# Mutations in a nanobody designed against ribonuclease VapC22

Target, ribonuclease VapC22: MQNINNGLVLDTHVLLWSLLQPEELSEQIKHKINLAQENSQLFLSSISLWEIAILNFKKRINIYKPIKDFLNSITNINGLSIKDISPEIAAESISLMDDFHGAPADRIIVATVKCLGATLLTRDQKILNWAKLGHIKSISI

Starting binder, a nanobody (VHH) of 115 residues: QLQLVESGGGLVQAGGSMRLSCAASRNFGLILMGWHRQAPGKQRELVAKIIVESTLYADSVKGRFTISRDNTKNTVYLQMNSLKVEDTAVYYCAAGRGLLSWDYWGQGTQVTVSS

Co-folded model of the target and the binder:
Amino acid sequence: MQNINNGLVLDTHVLLWSLLQPEELSEQIKHKINLAQENSQLFLSSISLWEIAILNFKKRINIYKPIKDFLNSITNINGLSIKDISPEIAAESISLMDDFHGAPADRIIVATVKCLGATLLTRDQKILNWAKLGHIKSISI
Amino acid sequence: QLQLVESGGGLVQAGGSMRLSCAASRNFGLILMGWHRQAPGKQRELVAKIIVESTLYADSVKGRFTISRDNTKNTVYLQMNSLKVEDTAVYYCAAGRGLLSWDYWGQGTQVTVSS
């Protein structure tokens, strides 16, 4: 079983699947998320809140309430910490090596993972491939 | 500890309506509440849930069932309209403090839909 020493960061889609489509997550992944949350080691970058707003605006997800209320609800989830974009995270996001090809939001999420020393949960194969070069720990969902 | 007490089950004719209620003895950190059901000889399945004020429904009940929550009474409701015989099952209230785990379960209430 993979050890989550400094916690888990959810990428934006993993959070959304946890809330809206948990069947997309294996039982092993659900267990990891629940354990991290119980230990207050479950994290989300604040940039993910913006990504959710964009996905809702583009009709890629169906939120049946005002988006601000939905986002506020996420920030109130017990055991989930929202990490703001600190100067360290912002600087790290532009220093990513080995041809990182992610969008700006992906850079912020990955930098957050790196600065926390945490493990990223994602299905993004480009991020997973980059992480395997030793840059961050990651788990494919 | 936290207890979930269900009410509102019983016998109803097809096409009818029924409202289930589930009261939590405490509103201590519950971010996930919902209803599951188990028909005879079948596995228990999710019917509807509220998590962080977002709702999710099983496909078989979308448009007919509505889940709602009254935080002042620590109660979750399931409004079931246009009931079908295949909705016959024991309905269980469930709740949790995490995103993905059902930590507390009610005793179940029988819903029987006759044709």
């Amino acid at each position: 079983m993979q050890n989550i020493n400094n916690g888990l960061v959810l990428d934006t889609h993993v959070l959304l699947w946890s809330l809206l489509q948990p069947e997309e997550l294996s039982e092993q992944i659900k267990h990891k998320i629940n354990l991290a949350q119980e230990n207050s080691q479950l994290f989300l970058s604040s940039i993910s809140l913006w990504e959710i707003a964009i996905l809702n605006f583009k009709k890629r997800i169906n939120i049946y309430k005002p988006i601000k209320d939905f986002l506020n609800s996420i920030t109130n989830i017990n055991g989930l910490s929202i990490k703001d974009i600190s100067p360290e995270i912002a600087a790290e996001s532009i220093s990513l090596m080995d041809d990182f090809h992610g969008a700006p939001a992906d850079r912020i999420i990955v930098a957050t993972v790196k600065c926390l020393g945490a493990t990223l949960l994602t299905r993004d194969q480009k991020i997973l491939n980059w992480a395997k070069l030793g840059h961050i720990k990651s788990i494919s969902i | 500890q936290l207890q979930l007490v269900e009410s509102g089950g019983g016998l109803v004719q097809a096409g009818g309506s029924m409202r289930l209620s589930c009261a939590a003895s405490r509103n201590f950190g519950l971010i996930l509440m919902g209803w599951h059901r188990q028909a005879p000889g079948k596995q228990r399945e999710l019917v509807a849930k509220i998590i962080v004020e977002s709702t999710l429904y099983a496909d078989s009940v979308k448009g007919r069932f509505t889940i709602s929550r009254d935080n002042t009474k620590n109660t979750v409701y399931l409004q079931m309209n246009s009931l079908k015989v295949e909705d016959t099952a024991v309905y269980y209230c469930a709740a949790g403090r995490g995103l993905l785990s059902w930590d507390y379960w009610g005793q179940g209430t029988q819903v029987t839909v006759s044709s």

The site on the target was largely helical. It included a mostly nonpolar stretch from Ser18 to Pro22, the loop residue Leu25, and a helical surface bearing Lys30, Ile33, Asn34, Gln37 and Glu38. Lys65, Ser73, Ile77 and Asn78 completed it. Residues are numbered sequentially along each chain, not by an antibody scheme.

All structures and changes in binding described here were computed, and none was measured. Each round was compared with the baseline, the best design up to that point. The first baseline was the starting nanobody, which could not be placed reliably on the target.

## Round 1: L100P

With L100P applied, binding to the target was predicted to be reduced. Proline at this position in the binder's CDR3 loop would restrict the backbone and remove its amide hydrogen. Neither design had a reliable pose, however, so no contact could explain the result. Leu100 was kept.

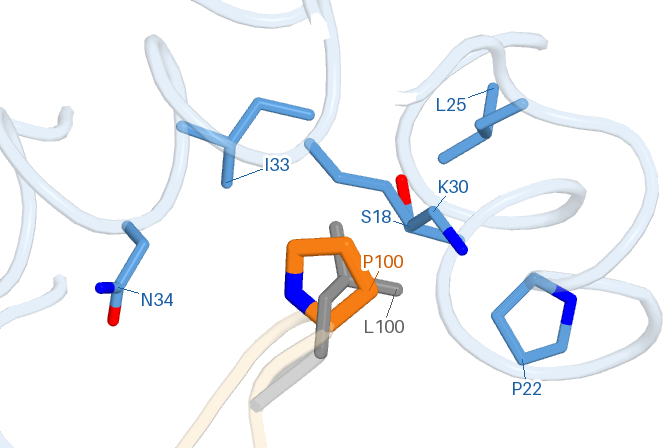
L100P is shown with the old side chain in gray, the new one in orange, and target residues Ser18, Pro22, Leu25, Lys30, Ile33 and Asn34 in blue. These views use one predicted model apiece and draw its polar contacts as dashes; the text counts only contacts that most of the models share.

## Round 2: R97Y

All told, the R97Y variant was expected to bind the target more weakly than the baseline. The mutation exchanged a flexible, positively charged CDR3 side chain for a neutral aromatic one. The binder's placement stayed uncertain, leaving the cause unresolved, and the mutation was dropped.

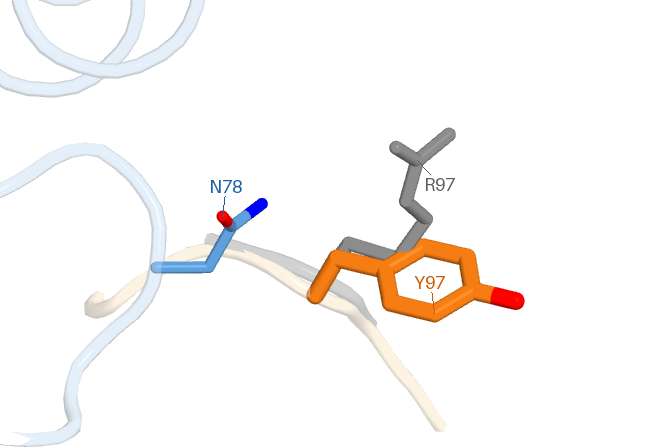
R97Y is shown with target residue Asn78.

## Round 3: S101G

The modelled complex between the target and the binder bearing S101G was likely looser than with the baseline. Glycine removed a hydroxyl group from CDR3 and may have made the loop more mobile, but there was no dependable pose against which to check this. Ser101 was retained.

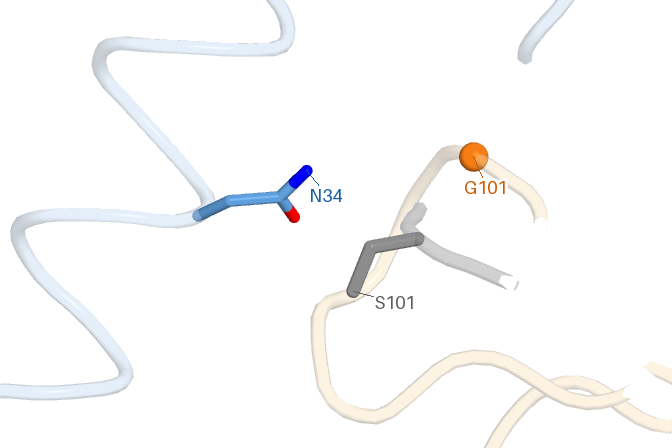
S101G is shown with target residue Asn34.

## Round 4: L100K

In predicted binding to the target, the L100K variant underperformed the baseline. A branched hydrophobic side chain in CDR3 gave way to a long, charged one, which is generally costly to bury. Contacts could not be assigned for either design, and the baseline stood.

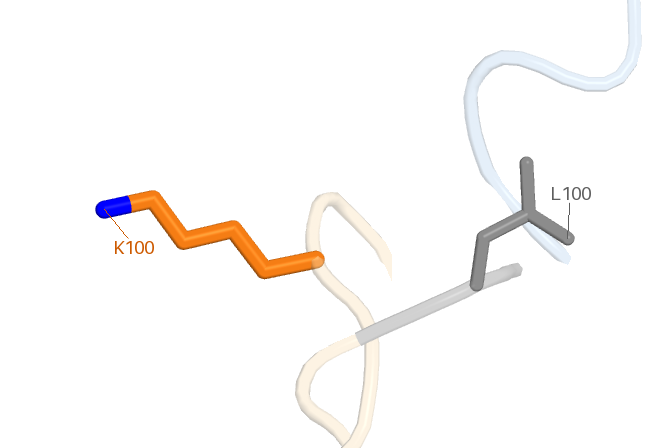
L100K is shown with the old binder laid onto the new pose and no target residue near enough to be drawn.

## Round 5: R97A

Following R97A, the binder was predicted to hold the target less tightly. Alanine removed the charge and most of the side chain, and the pose remained undefined. Both a large and a small neutral replacement had now fared worse, which hinted at a role for arginine's charge or reach, although no contacts supported this. Arg97 stayed.

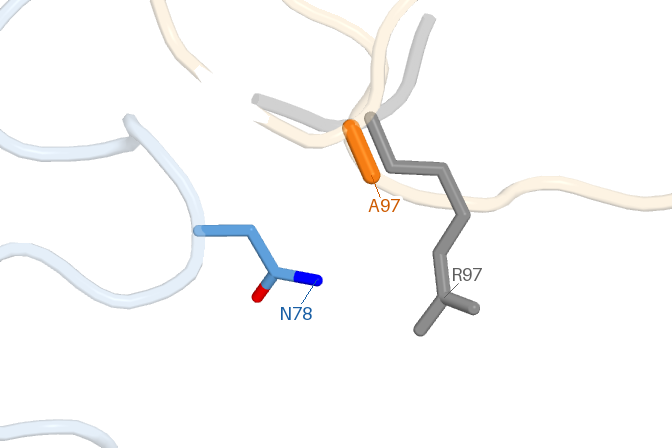
R97A is shown with target residue Asn78.

## Round 6: L100F

The L100F variant was computed to be a far better binder of the target than the baseline. Whereas the Leu100 design had no settled position, this one adopted a defined pose. The binder's Phe100 lay against target residues Ser18, Pro22, Leu25, Lys30, Ile33 and Asn34, and its backbone formed a hydrogen bond to Asn34.

The target's proline, leucine and isoleucine, together with the hydrocarbon part of Lys30, offered a largely nonpolar pocket. A broad, rigid ring plausibly filled it more completely than leucine could, anchoring CDR3. The L100F variant became the baseline.

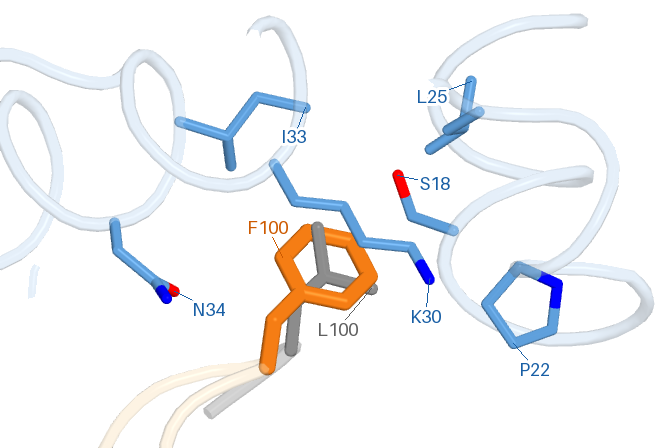
L100F is shown with target residues Ser18, Pro22, Leu25, Lys30, Ile33 and Asn34.

## Round 7: F100R

With F100R applied, predicted binding to the target was greatly reduced. The ring that had occupied the pocket was gone, and the binder could no longer be placed with confidence. Arginine is large, but its positive charge was probably ill suited to nonpolar surroundings beside the target's Lys30. Phe100 was kept.

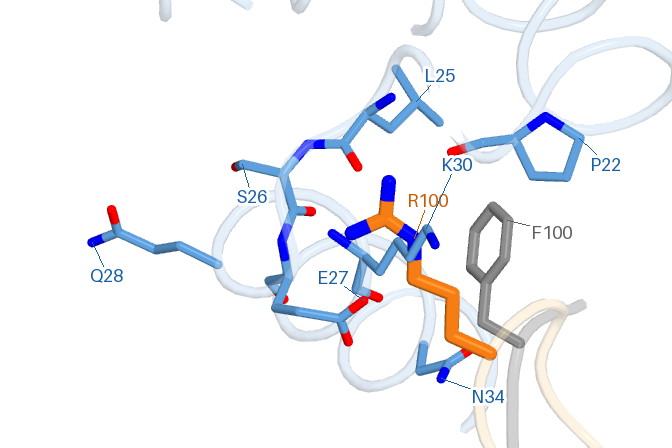
F100R is shown laid onto the earlier design's pose, with target residues Pro22, Leu25, Ser26, Glu27, Gln28, Lys30 and Asn34.

## Round 8: F100M

Overall, the F100M variant was expected to bind the target far more weakly. The defined pose, with Phe100 seated against the target's Pro22, Leu25 and Ile33, was again lost. Methionine is hydrophobic but slender and flexible, so the result suggested that the pocket selected for shape as well as nonpolar character. The baseline was unchanged.

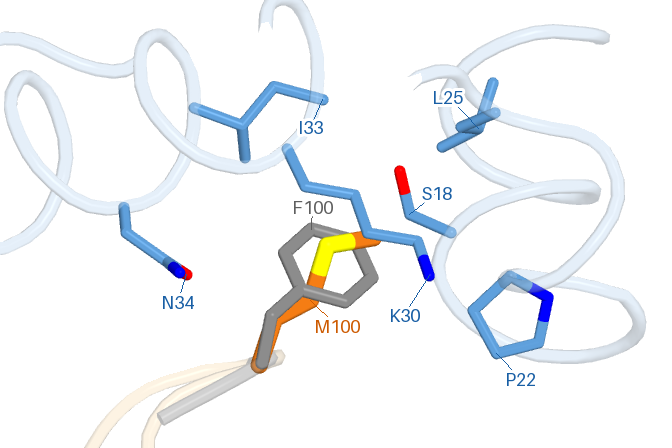
F100M is shown with target residues Ser18, Pro22, Leu25, Lys30, Ile33 and Asn34.

## Round 9: L56H

The modelled complex formed by the target and the binder bearing L56H was likely tighter than with the baseline. In CDR2, Leu56 had rested against the target's Pro22 alone. His56 preserved that contact, added one with Leu20, and formed a hydrogen bond to the backbone of Leu19.

An imidazole ring can lie against nonpolar groups while its nitrogens engage a main chain, something a leucine side chain cannot do. This dual role probably accounted for the gain. L56H was carried forward with L100F.

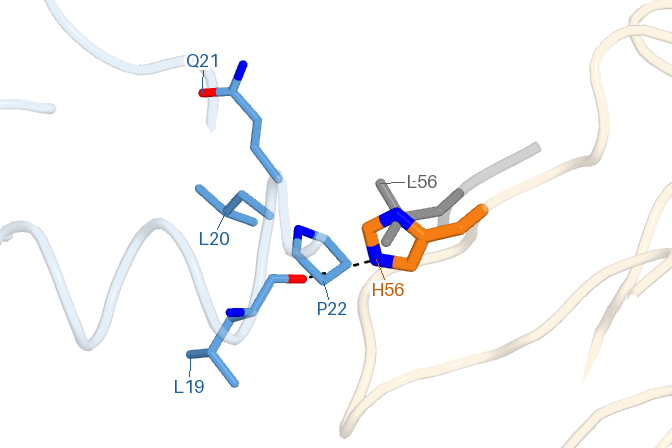
L56H is shown with target residues Leu19, Leu20, Gln21 and Pro22.

## Round 10: K49V/H56T

The K49V/H56T variant's predicted binding fell far short of the baseline's. Both mutations lay in CDR2. Lys49 had only grazed the target's Pro22, and Val49 made no persistent contact. Thr56 lost the histidine's hydrogen bond to Leu19 and its packing against Leu20, and merely brushed the target's Pro22 and Glu23.

Other contacts shifted too. The binder's Val52 left target residues Leu19, Ser73 and Ile77 for Phe70, while its Ser54 and Arg97 picked up the target's Leu20 and Asn78, respectively. Threonine may have been too short to stand in for histidine, but the effects of the two mutations could not be separated. Neither was kept.

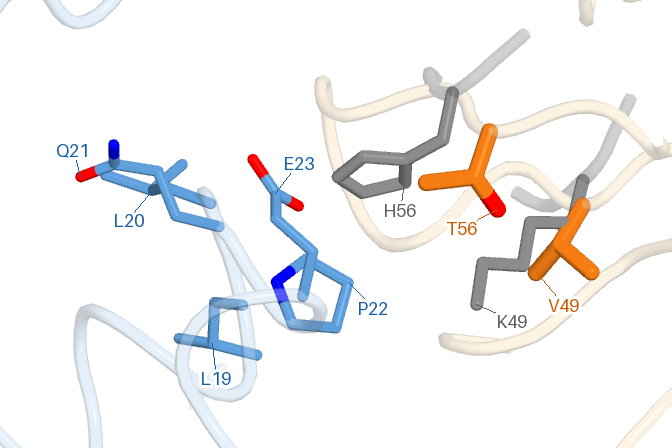
K49V/H56T is shown with target residues Leu19, Leu20, Gln21, Pro22 and Glu23.

## Round 11: F100Q

Following F100Q, the binder was predicted to bind the target much less tightly. In the baseline, Phe100 contacted the target's Ser18, Leu25, Lys30, Ile33 and Asn34, whereas the glutamine variant had no trustworthy pose. A flexible side chain ending in a polar amide was presumably a poor substitute for the ring, even without a charge. Phe100 remained.

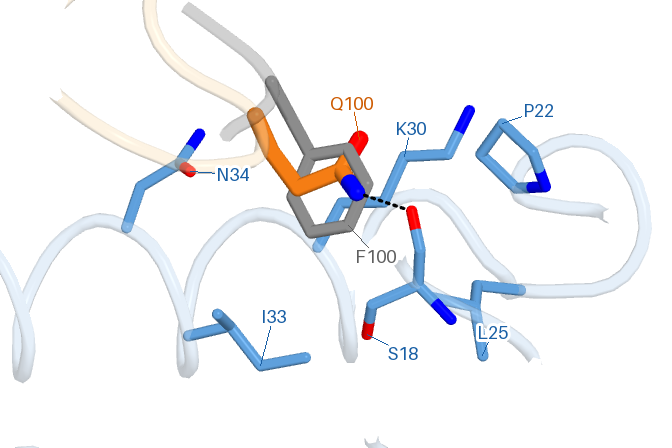
F100Q is shown with target residues Ser18, Pro22, Leu25, Lys30, Ile33 and Asn34.

## Round 12: I31M

Against this target, the I31M variant was computed to be a far worse binder than the baseline. Ile31, in CDR1, had packed against the target's Ile77, and with methionine the binder's placement became uncertain. That contact alone did not readily explain so large an effect, and the stiff, branched isoleucine may also have supported the neighbouring loops. The mutation was discarded.

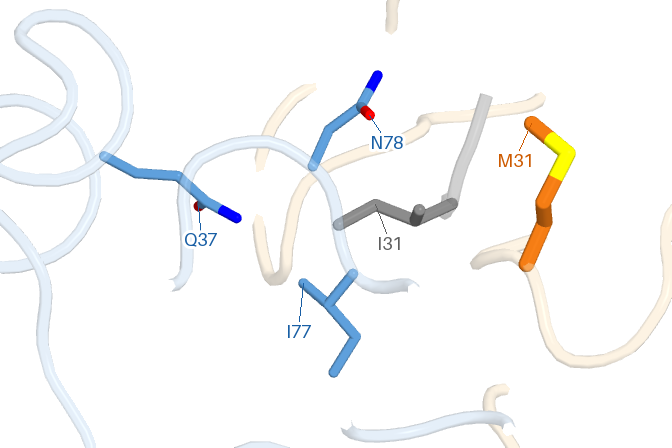
I31M is shown with target residues Gln37, Ile77 and Asn78.

## Round 13: F28S/G98L

With F28S/G98L applied, binding to the target was predicted to be enhanced. Position 28 in CDR1 made no lasting target contact as either phenylalanine or serine. In CDR3, Gly98 had only skimmed the target's Asn34 and Gln37, whereas Leu98 packed against both and reached Glu38.

Polar helical residues still present methylene groups that a leucine can cover. This added packing was a plausible source of the gain, but neither mutation was tested alone, and an indirect effect of F28S remained possible. Both entered the baseline.

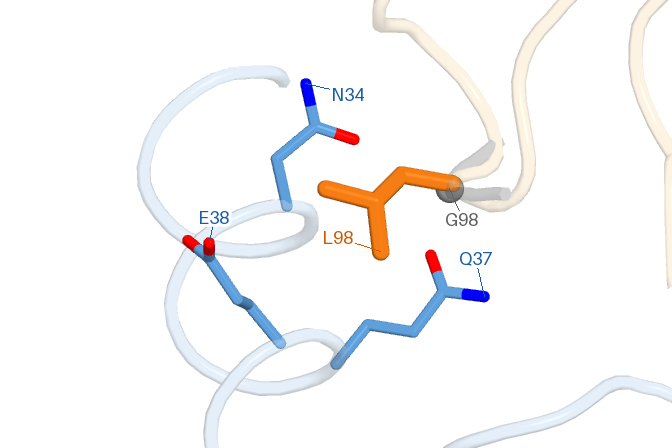
G98L is shown with target residues Asn34, Gln37 and Glu38.

## Round 14: F100L

All told, the F100L variant was expected to bind the target far more weakly than the baseline. Unlike the starting design, which also carried Leu100, it had a defined pose. Leucine maintained contact with the target's Ser18, Lys30 and Ile33 and also touched Leu25. It kept the backbone hydrogen bond to Asn34 but no longer packed against that residue.

Elsewhere, the binder's Leu99 gained contact with the target's Ile77. In CDR2, however, Ile51 parted from the target's Pro22, and Ser54 and His56 lost their hydrogen bonds to the Leu19 backbone. The ring therefore appeared to help position CDR2 as well as fill its own pocket. Phe100 was retained.

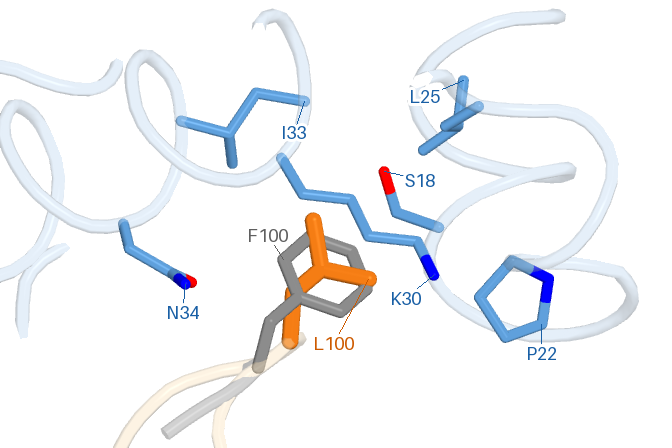
F100L is shown with target residues Ser18, Pro22, Leu25, Lys30, Ile33 and Asn34.

## Round 15: E53S

The modelled complex between the target and the binder bearing E53S was likely about as tight as with the baseline. Glu53, in CDR2, had lain against the target's Lys65 and Ser73 and formed a salt bridge with Lys65. Ser53 kept only the packing against Lys65. The salt bridge apparently added little, perhaps because the attraction was offset by the cost of drawing both charges away from water. The baseline kept Glu53.

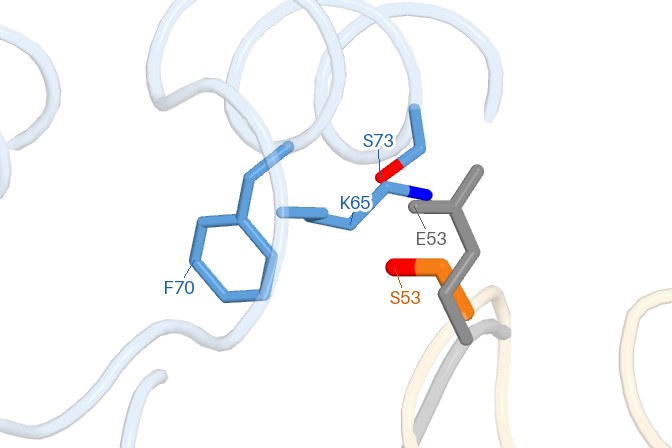
E53S is shown with target residues Lys65, Phe70 and Ser73.

## The F28S/L56H/G98L/L100F design

The best design overall carried F28S/L56H/G98L/L100F. It was predicted to bind far better than the starting nanobody, and its interface was modelled with confidence.

Final sequence: QLQLVESGGGLVQAGGSMRLSCAASRNSGLILMGWHRQAPGKQRELVAKIIVESTHYADSVKGRFTISRDNTKNTVYLQMNSLKVEDTAVYYCAAGRLLFSWDYWGQGTQVTVSS

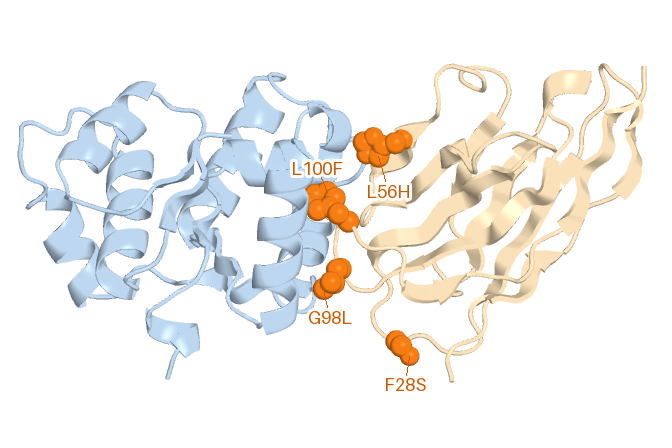
The whole final complex is shown with the target in pale blue, the binder in pale orange, and the side chains that differ from the start as orange spheres.

## What the predictions favored

Above all, the predictions favored phenylalanine at binder position 100, set against the target's Ser18, Lys30, Ile33 and Asn34. Leucine, methionine, glutamine and arginine were far poorer there, and proline and lysine fell below even leucine. A flat, nonpolar ring seemed to be the requirement, although no other aromatic residue was tried. Nearby in CDR3, the hydrophobic Leu98, introduced together with Ser28, covered the target's Asn34, Gln37 and Glu38, while the backbones of Arg97 and Leu99 formed hydrogen bonds to Gln37.

CDR2 carried the other main part of the interface, combining nonpolar packing with hydrogen bonds to the target's main chain. The binder's Ile51 met the target's Leu19 and Pro22, and its Val52 met Leu19, Ser73 and Ile77. Its Ser54 and His56 both engaged the Leu19 backbone, and histidine, able to pack and hydrogen bond at once, was preferred to leucine at position 56. Position 53 tolerated serine in place of glutamate.

Besides keeping Phe100, the predictions favored avoiding methionine in place of the binder's branched Ile31, and avoiding the K49V/H56T pair. They also disfavored R97Y, R97A and S101G, though these were tested only before the binder had a defined pose.